# Side-chain substitutions in a minibinder designed against ClpS

## The target and its site

The target was the bacterial ATP-dependent Clp protease adapter protein ClpS, which delivers proteins bearing certain N-terminal residues for degradation.

Target sequence: MAETAEPLIAPAPTRDEQTDPRDKLEPGYLVICWNDPVNFMQYVTHVFQQVFGWAKERAEKHMLEVHQKGKSVLTRESFEKAEHYVHQLQSYSLHATMEPDR

Starting design, a 67-residue minibinder: SEEKKRIRKELKEWEKQYEKEFIERIKEIEEDESLSEREKVEERKRFVRENKEKFQAELKKFLKLLQ

A model of the two together, with the target as the first chain:
Amino acid sequence: MAETAEPLIAPAPTRDEQTDPRDKLEPGYLVICWNDPVNFMQYVTHVFQQVFGWAKERAEKHMLEVHQKGKSVLTRESFEKAEHYVHQLQSYSLHATMEPDR
Amino acid sequence: SEEKKRIRKELKEWEKQYEKEFIERIKEIEEDESLSEREKVEERKRFVRENKEKFQAELKKFLKLLQ
Repeated sequence: MAETAEPLIAPAPTRDEQTDPRDKLEPGYLVICWNDPVNFMQYVTHVFQQVFGWAKERAEKHMLEVHQKGKSVLTRESFEKAEHYVHQLQSYSLHATMEPDR
Repeated sequence: SEEKKRIRKELKEWEKQYEKEFIERIKEIEEDESLSEREKVEERKRFVRENKEKFQAELKKFLKLLQ
């Protein structure tokens, strides 16, 4: 008679009993646009409005951060939504990346 | 010199007009219902690349005049 005639229901891997409260926070990903000297300020503003649906004033604030500070953190999203925004910004030839918010 | 001041003013006006026309063309591509979304992406990328080259070439002419 085989000792393993039926599969055991193994418990899911457990976390440490002491859960860090920060482990319960949904991890976010920052969407970042970097300055590119060949992109016009008005074009960057336009793209931010198209991609994020922002009012002009909000888009201009972020565009000025890109221009003046070299980069702007545009939004914080789930991995998949941040990836979507990065791809959209790149489709407009902007220098965009994402990174975990830590 | 007065000549270089005039050239700097012309450069500034040219840059402003160039940016305006660049944005207008991007909007035309975005609004072109005969293009699929994939075609719009490819046309925008081509236009941006070609216009980056044209802008740099013309800017270089202005900068030579200011030397």

The site on ClpS comprised a loop carrying D36, V38 and F40, a helical stretch presenting M41, Q42, Y43, H46 and Q50, and a patch where Q90, S91 and Y92 led from a helix into the loop at S93. Binder helix 1 lay mainly along target F40 to Q50, while helix 2 reached from target S91 to V38 and F40. All structures and binding effects described here were computed, and none was measured.

Each trial made one substitution in the best design so far, termed the current lead, and was compared with it. Substitutions always refer to the binder.

## Helix 1 along the target's helical face

Trial 1 introduced E19Y, which the model indicated was likely to diminish binding greatly. Binder E19, in helix 1, had rested against target F40 and Q42 and formed a hydrogen bond to the Q42 backbone. The tyrosine variant could not be placed reliably on the target. A bulky, neutral ring was probably a poor replacement for a carboxylate so close to the target's main chain.

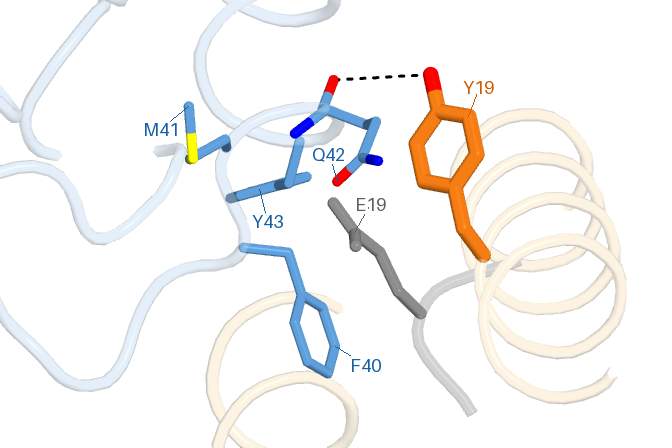
E19Y beside target F40, M41, Q42 and Y43, with the old side chain in gray, the new one in orange and target residues in blue. Throughout, dashed lines are the polar contacts of just the one model drawn; the description keeps to bonds found in a majority of the models.

When I23P was introduced in trial 2, binding was predicted to weaken sharply. Binder I23, one turn further along helix 1, had lain against target Q42 and Y43, whereas the variant gave no dependable binding geometry. Proline lacks the amide hydrogen that a helix needs for its internal hydrogen bonds, so it may have distorted this segment of the binder.

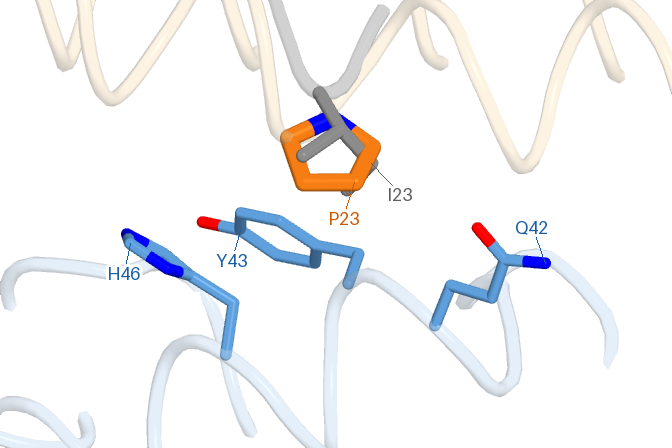
I23P with target Q42, Y43 and H46.

For I23V, in trial 3, the computed binding outlook was positive. Valine kept the contacts with target Q42 and Y43 and added one with H46. Elsewhere, binder E30 came to rest against target Y92, and binder F55 against target V38. Removing one carbon while keeping a branched, nonpolar side chain may have let the binder settle closer to the site. I23V was carried forward in the current lead.

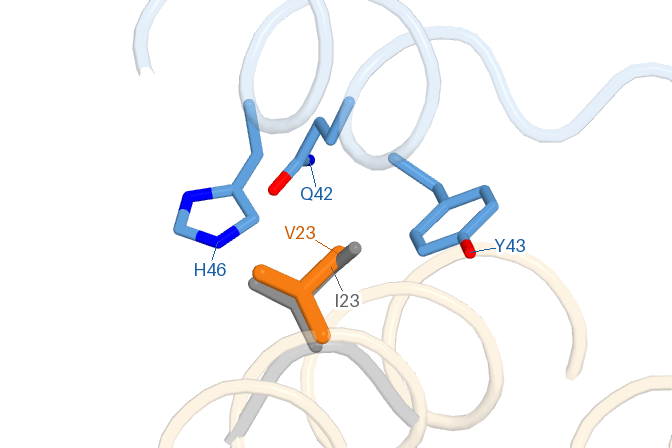
I23V with target Q42, Y43 and H46.

Trial 4 tested E19S: predicted binding deteriorated relative to the current lead. In that lead, binder E19 touched target F40 and Q42 and was hydrogen-bonded to the backbone of M41 and Q42. Serine still touched F40 and bonded to Q42, but the bond to M41 was absent. Target M41 and Q42 lay at the start of a helix, where exposed amide groups generally attract negative charge, and a small neutral hydroxyl probably served them less well than a carboxylate.

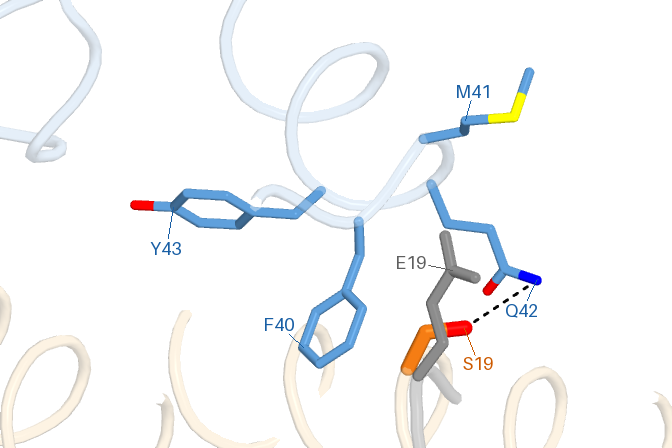
E19S near target F40, M41, Q42 and Y43.

According to the prediction in trial 5, the E30Y variant bound far worse than the current lead. Binder E30, toward the end of helix 1, had been hydrogen-bonded to target H46 and Y92 while lying against both and against Q50. No trustworthy complex emerged with tyrosine. Its ring may have been too large for this polar junction, and its hydroxyl unable to replace the two oxygens of a carboxylate.

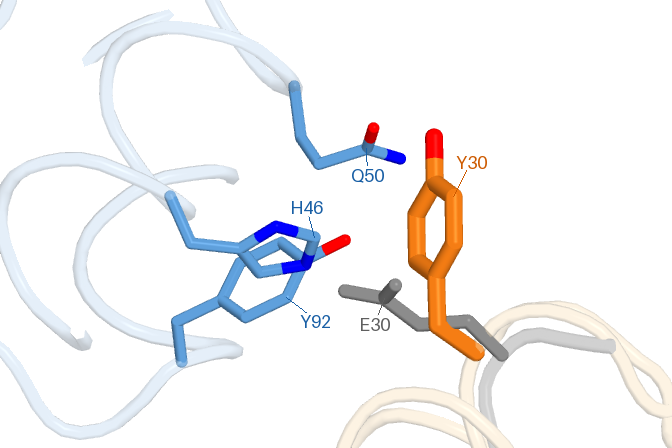
E30Y, with the variant laid onto the earlier design's pose, beside target H46, Q50 and Y92.

## The surface around target Y43

From the model's assessment in trial 6, F22Y was likely to diminish binding. Binder F22, in helix 1, had contacted the rings of target F40 and Y43, and tyrosine met the same residues, so the contacts did not explain the decline. One possibility was the cost of partly burying a hydroxyl without a hydrogen-bond partner.

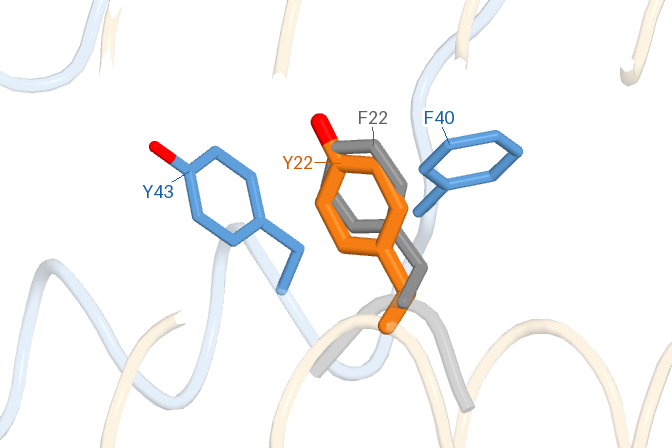
F22Y alongside target F40 and Y43.

With V48N introduced in trial 7, binding was expected to stay about the same. Binder V48, in helix 2, had touched target S93. Asparagine preserved this contact and added a hydrogen bond to target Y43, while binder K52 gained one to target N39. However, K52 lost its salt bridge with target D36, binder E19 its bond to the target M41 backbone, and binder F55 its contact with target V38. The gains and losses appeared to cancel, and valine was retained.

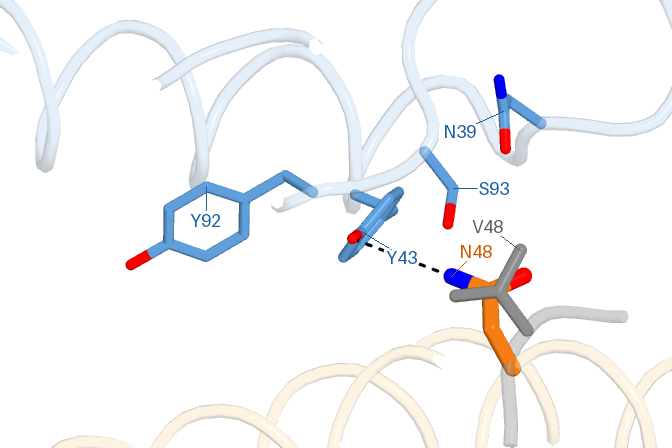
V48N among target N39, Y43, Y92 and S93.

The modelled binding outlook for F22I, in trial 8, was favorable. Where phenylalanine had reached both target F40 and Y43, isoleucine touched only Y43, so the contacts alone did not account for the improvement. Taken with F22Y, the result suggested that a compact aliphatic side chain fitted beside these rings more comfortably than another aromatic group. F22I joined I23V in the current lead.

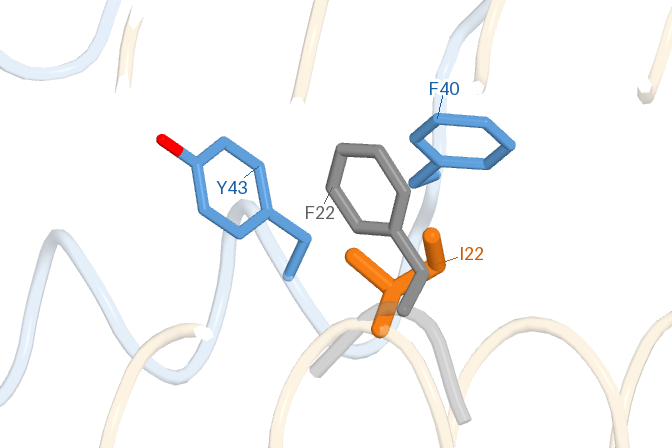
F22I alongside target F40 and Y43.

## The region of target H46 and Y92

Trial 9 tested E30R: computed binding fell far below that of the current lead. Glutamate had linked target H46 and Y92 through hydrogen bonds and touched Q50, but the arginine variant had no reliable placement. Arginine is longer and positively charged, and it donates hydrogen bonds where glutamate accepts them. Any of these differences could have disrupted the link.

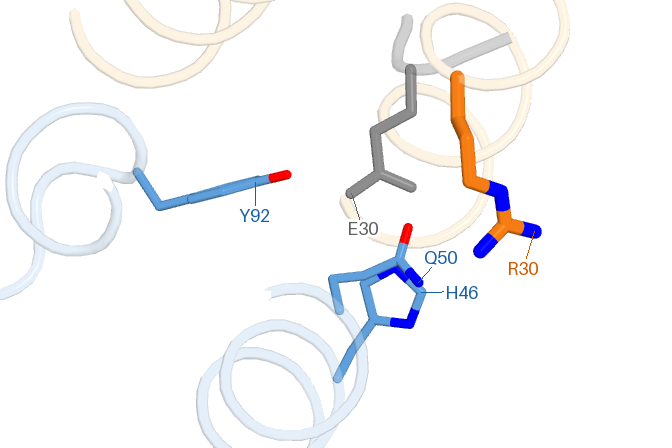
E30R with target H46, Q50 and Y92.

In trial 10, the E30L variant was predicted to bind much more weakly than the current lead. Its position on the target was too uncertain for contacts to be assigned. Leucine is similar to glutamate in size, but its side chain cannot form hydrogen bonds with target H46 or Y92, which suggested that filling the space was insufficient here.

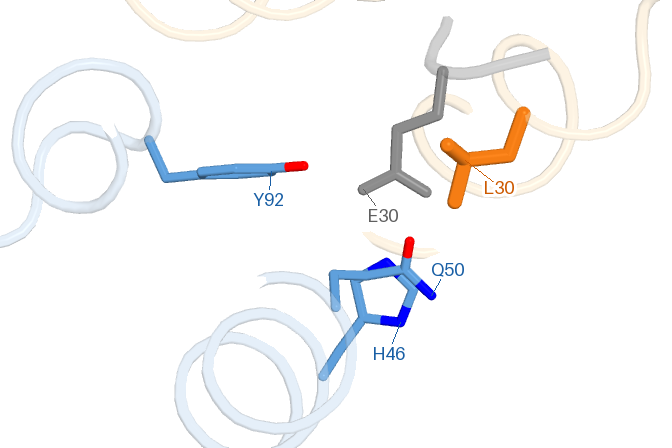
E30L with target H46, Q50 and Y92.

The model indicated in trial 11 that K27N was likely to reduce binding substantially. Binder K27, in helix 1, had lain against target H46. Asparagine formed a hydrogen bond to that histidine instead, and binder E30 lost its close packing against it. The long hydrocarbon stem of lysine may have supported an arrangement around H46 that was worth more than the new bond.

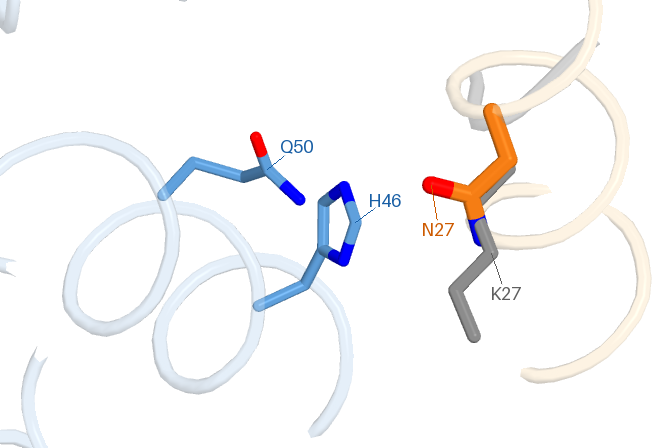
K27N next to target H46 and Q50.

When E30Q was introduced in trial 12, binding was predicted to weaken greatly. Glutamine retained the hydrogen bond to target H46 and still touched Y92, but it lost the hydrogen bond to Y92 and the packing against H46 and Q50. Because glutamine nearly matches glutamate in shape, this was the clearest indication that the position depended on the carboxylate itself, through its charge, its paired acceptor oxygens or both.

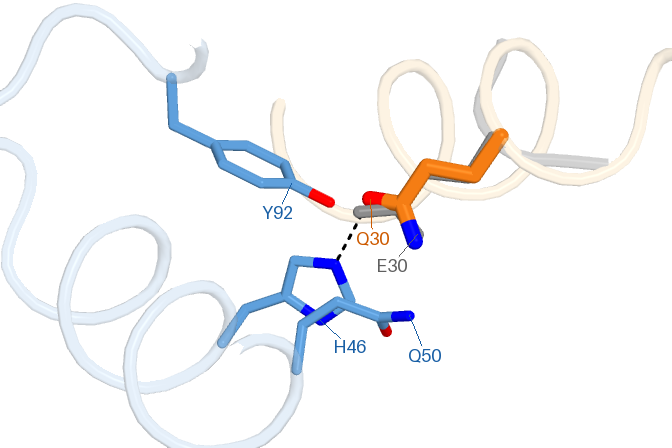
E30Q with target H46, Q50 and Y92.

For I26V, in trial 13, the predicted binding outlook was neutral. Both isoleucine and valine rested against target Y43 from helix 1. The extra carbon of isoleucine apparently contributed little, and the current lead kept I26.

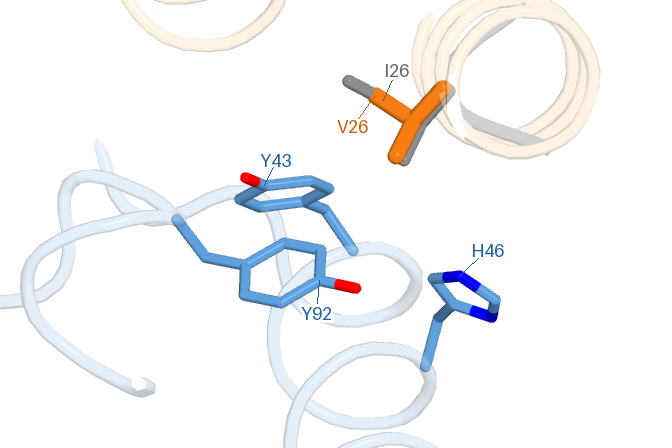
I26V near target Y43, H46 and Y92.

## The flanks of the site, at target S91 and F40

Trial 14 tested R44I: modelled binding deteriorated severely against the current lead. Binder R44, in helix 2, had formed a hydrogen bond to target S91 and lain against Y92. The variant yielded no credible bound arrangement. Isoleucine has no polar group for that bond and probably lacked the reach to cover the tyrosine in the same way.

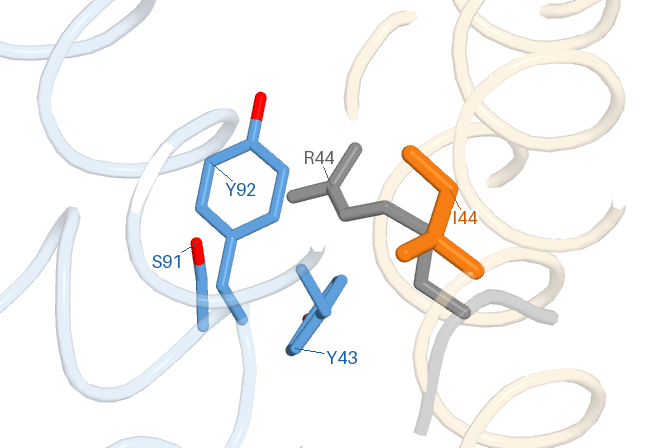
R44I with target Y43, S91 and Y92.

According to the prediction in trial 15, the E19Q variant bound worse than the current lead. Glutamine preserved the hydrogen bonds to the backbone of target M41 and Q42 and the contacts with F40 and Q42. It no longer packed against M41, however, and binder I22 lost contact with target Y43. A decline despite intact hydrogen bonds was consistent with a preference for negative charge at the start of this target helix.

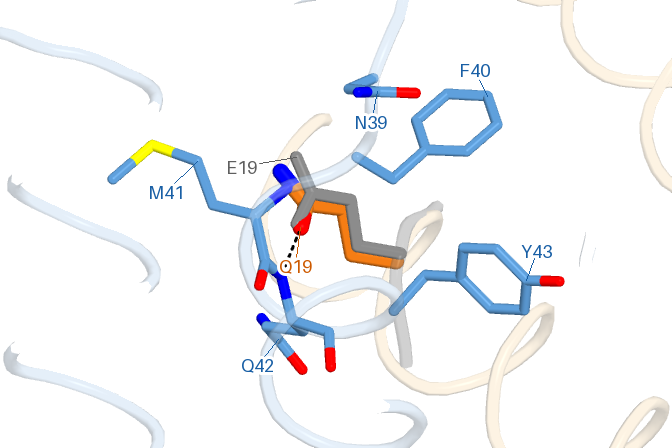
E19Q beside target N39, F40, M41, Q42 and Y43.

Judging from the model in trial 16, K52Y was likely to diminish binding by a wide margin. Binder K52, in helix 2, had formed a salt bridge with target D36 while lying across V38 and F40. Tyrosine touched target P37 and V38, giving up both the salt bridge and F40. In helix 1, binder I22 lost contact with target Y43, and binder E30 its packing against target H46 and Q50. Exchanging a flexible, charged side chain for a rigid ring may therefore have shifted the whole binder.

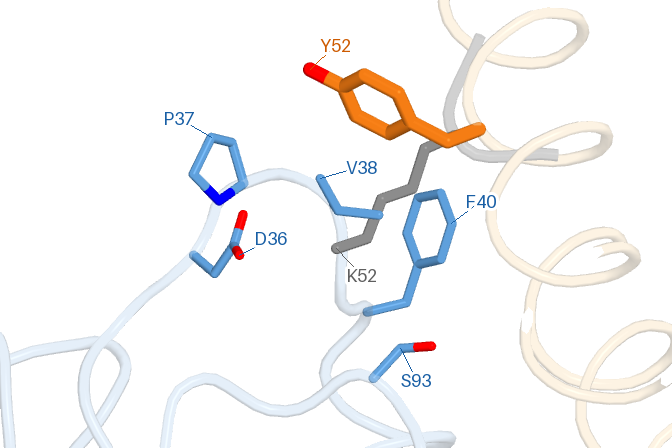
K52Y among target D36, P37, V38, F40 and S93.

With R44P introduced in trial 17, binding was expected to become far weaker. Arginine had engaged target S91 and Y92, whereas the proline variant could not be positioned with confidence. Like isoleucine, proline removed the long polar side chain, and it may also have disturbed helix 2.

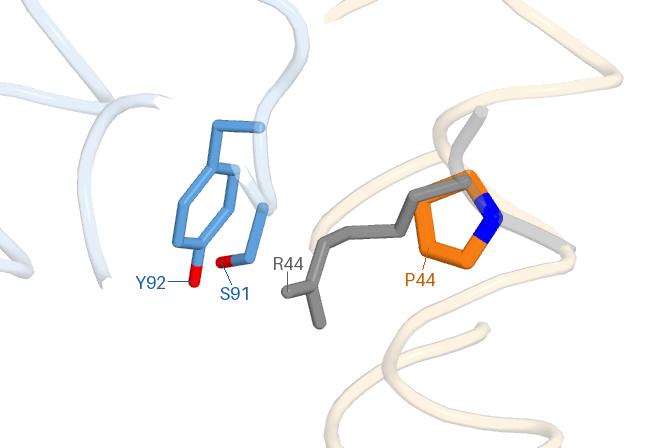
R44P, with the variant laid onto the earlier design's pose, beside target S91 and Y92.

The computed binding outlook for E19D, in trial 18, was positive. Aspartate gave up glutamate's packing against target M41 but still touched F40 and Q42. It kept the hydrogen bonds to the backbone of M41 and Q42 and added one to the backbone of Y43. The shorter side chain probably placed the same negative charge where it could cap the first turn of the target helix more fully, a reading consistent with the declines for neutral tyrosine, serine and glutamine. E19D was carried forward.

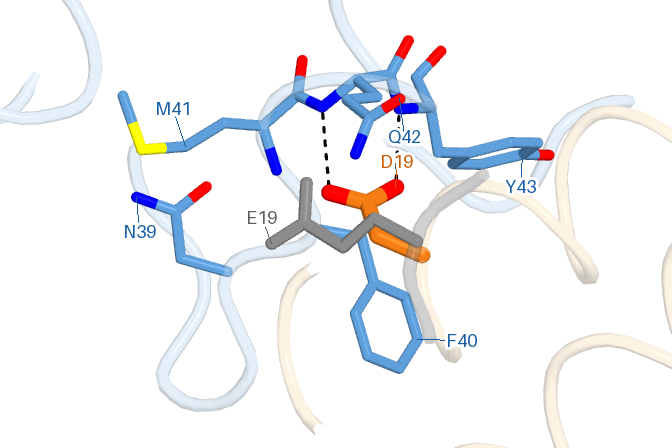
E19D beside target N39, F40, M41, Q42 and Y43.

## The interface as a whole

The best design overall combined E19D, F22I and I23V. It was predicted to bind far better than the starting design, and its interface was modelled with confidence.

Final sequence: SEEKKRIRKELKEWEKQYDKEIVERIKEIEEDESLSEREKVEERKRFVRENKEKFQAELKKFLKLLQ

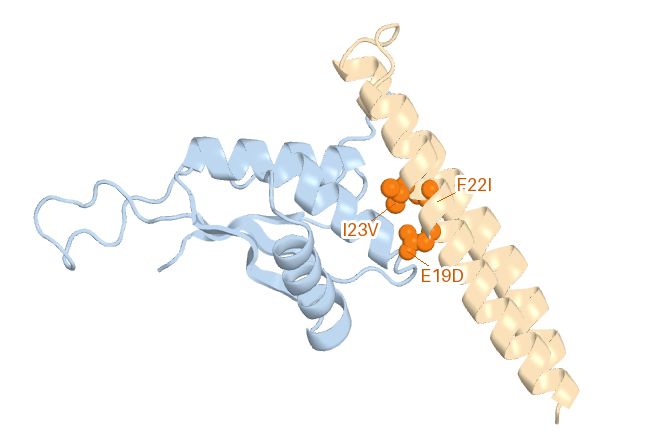
The whole final complex, with the target in pale blue, the binder in pale orange and the side chains changed by E19D, F22I and I23V as orange spheres.

The predictions favored a binder with an acidic residue at each end of a nonpolar strip on helix 1. At binder position 19, aspartate did best against the backbone of target M41, Q42 and Y43, followed by glutamate. At position 30, glutamate linked target H46 and Y92, and every replacement tried, even glutamine, fared far worse. Between them, compact branched side chains were preferred around target Y43: isoleucine at binder position 22, valine at 23, and either at 26.

The predictions also favored keeping long basic side chains at binder K27 against target H46, binder R44 against target S91 and Y92, and binder K52 against target D36, V38 and F40, although few alternatives were tried there. Binder position 48 accepted valine or asparagine about equally. The changes to avoid were proline within the contacting helices, tyrosine at positions 19, 22, 30 or 52, and loss of charge at positions 19, 27, 30, 44 or 52. A new hydrogen bond did not by itself improve predicted binding when contacts elsewhere in the interface were lost with it.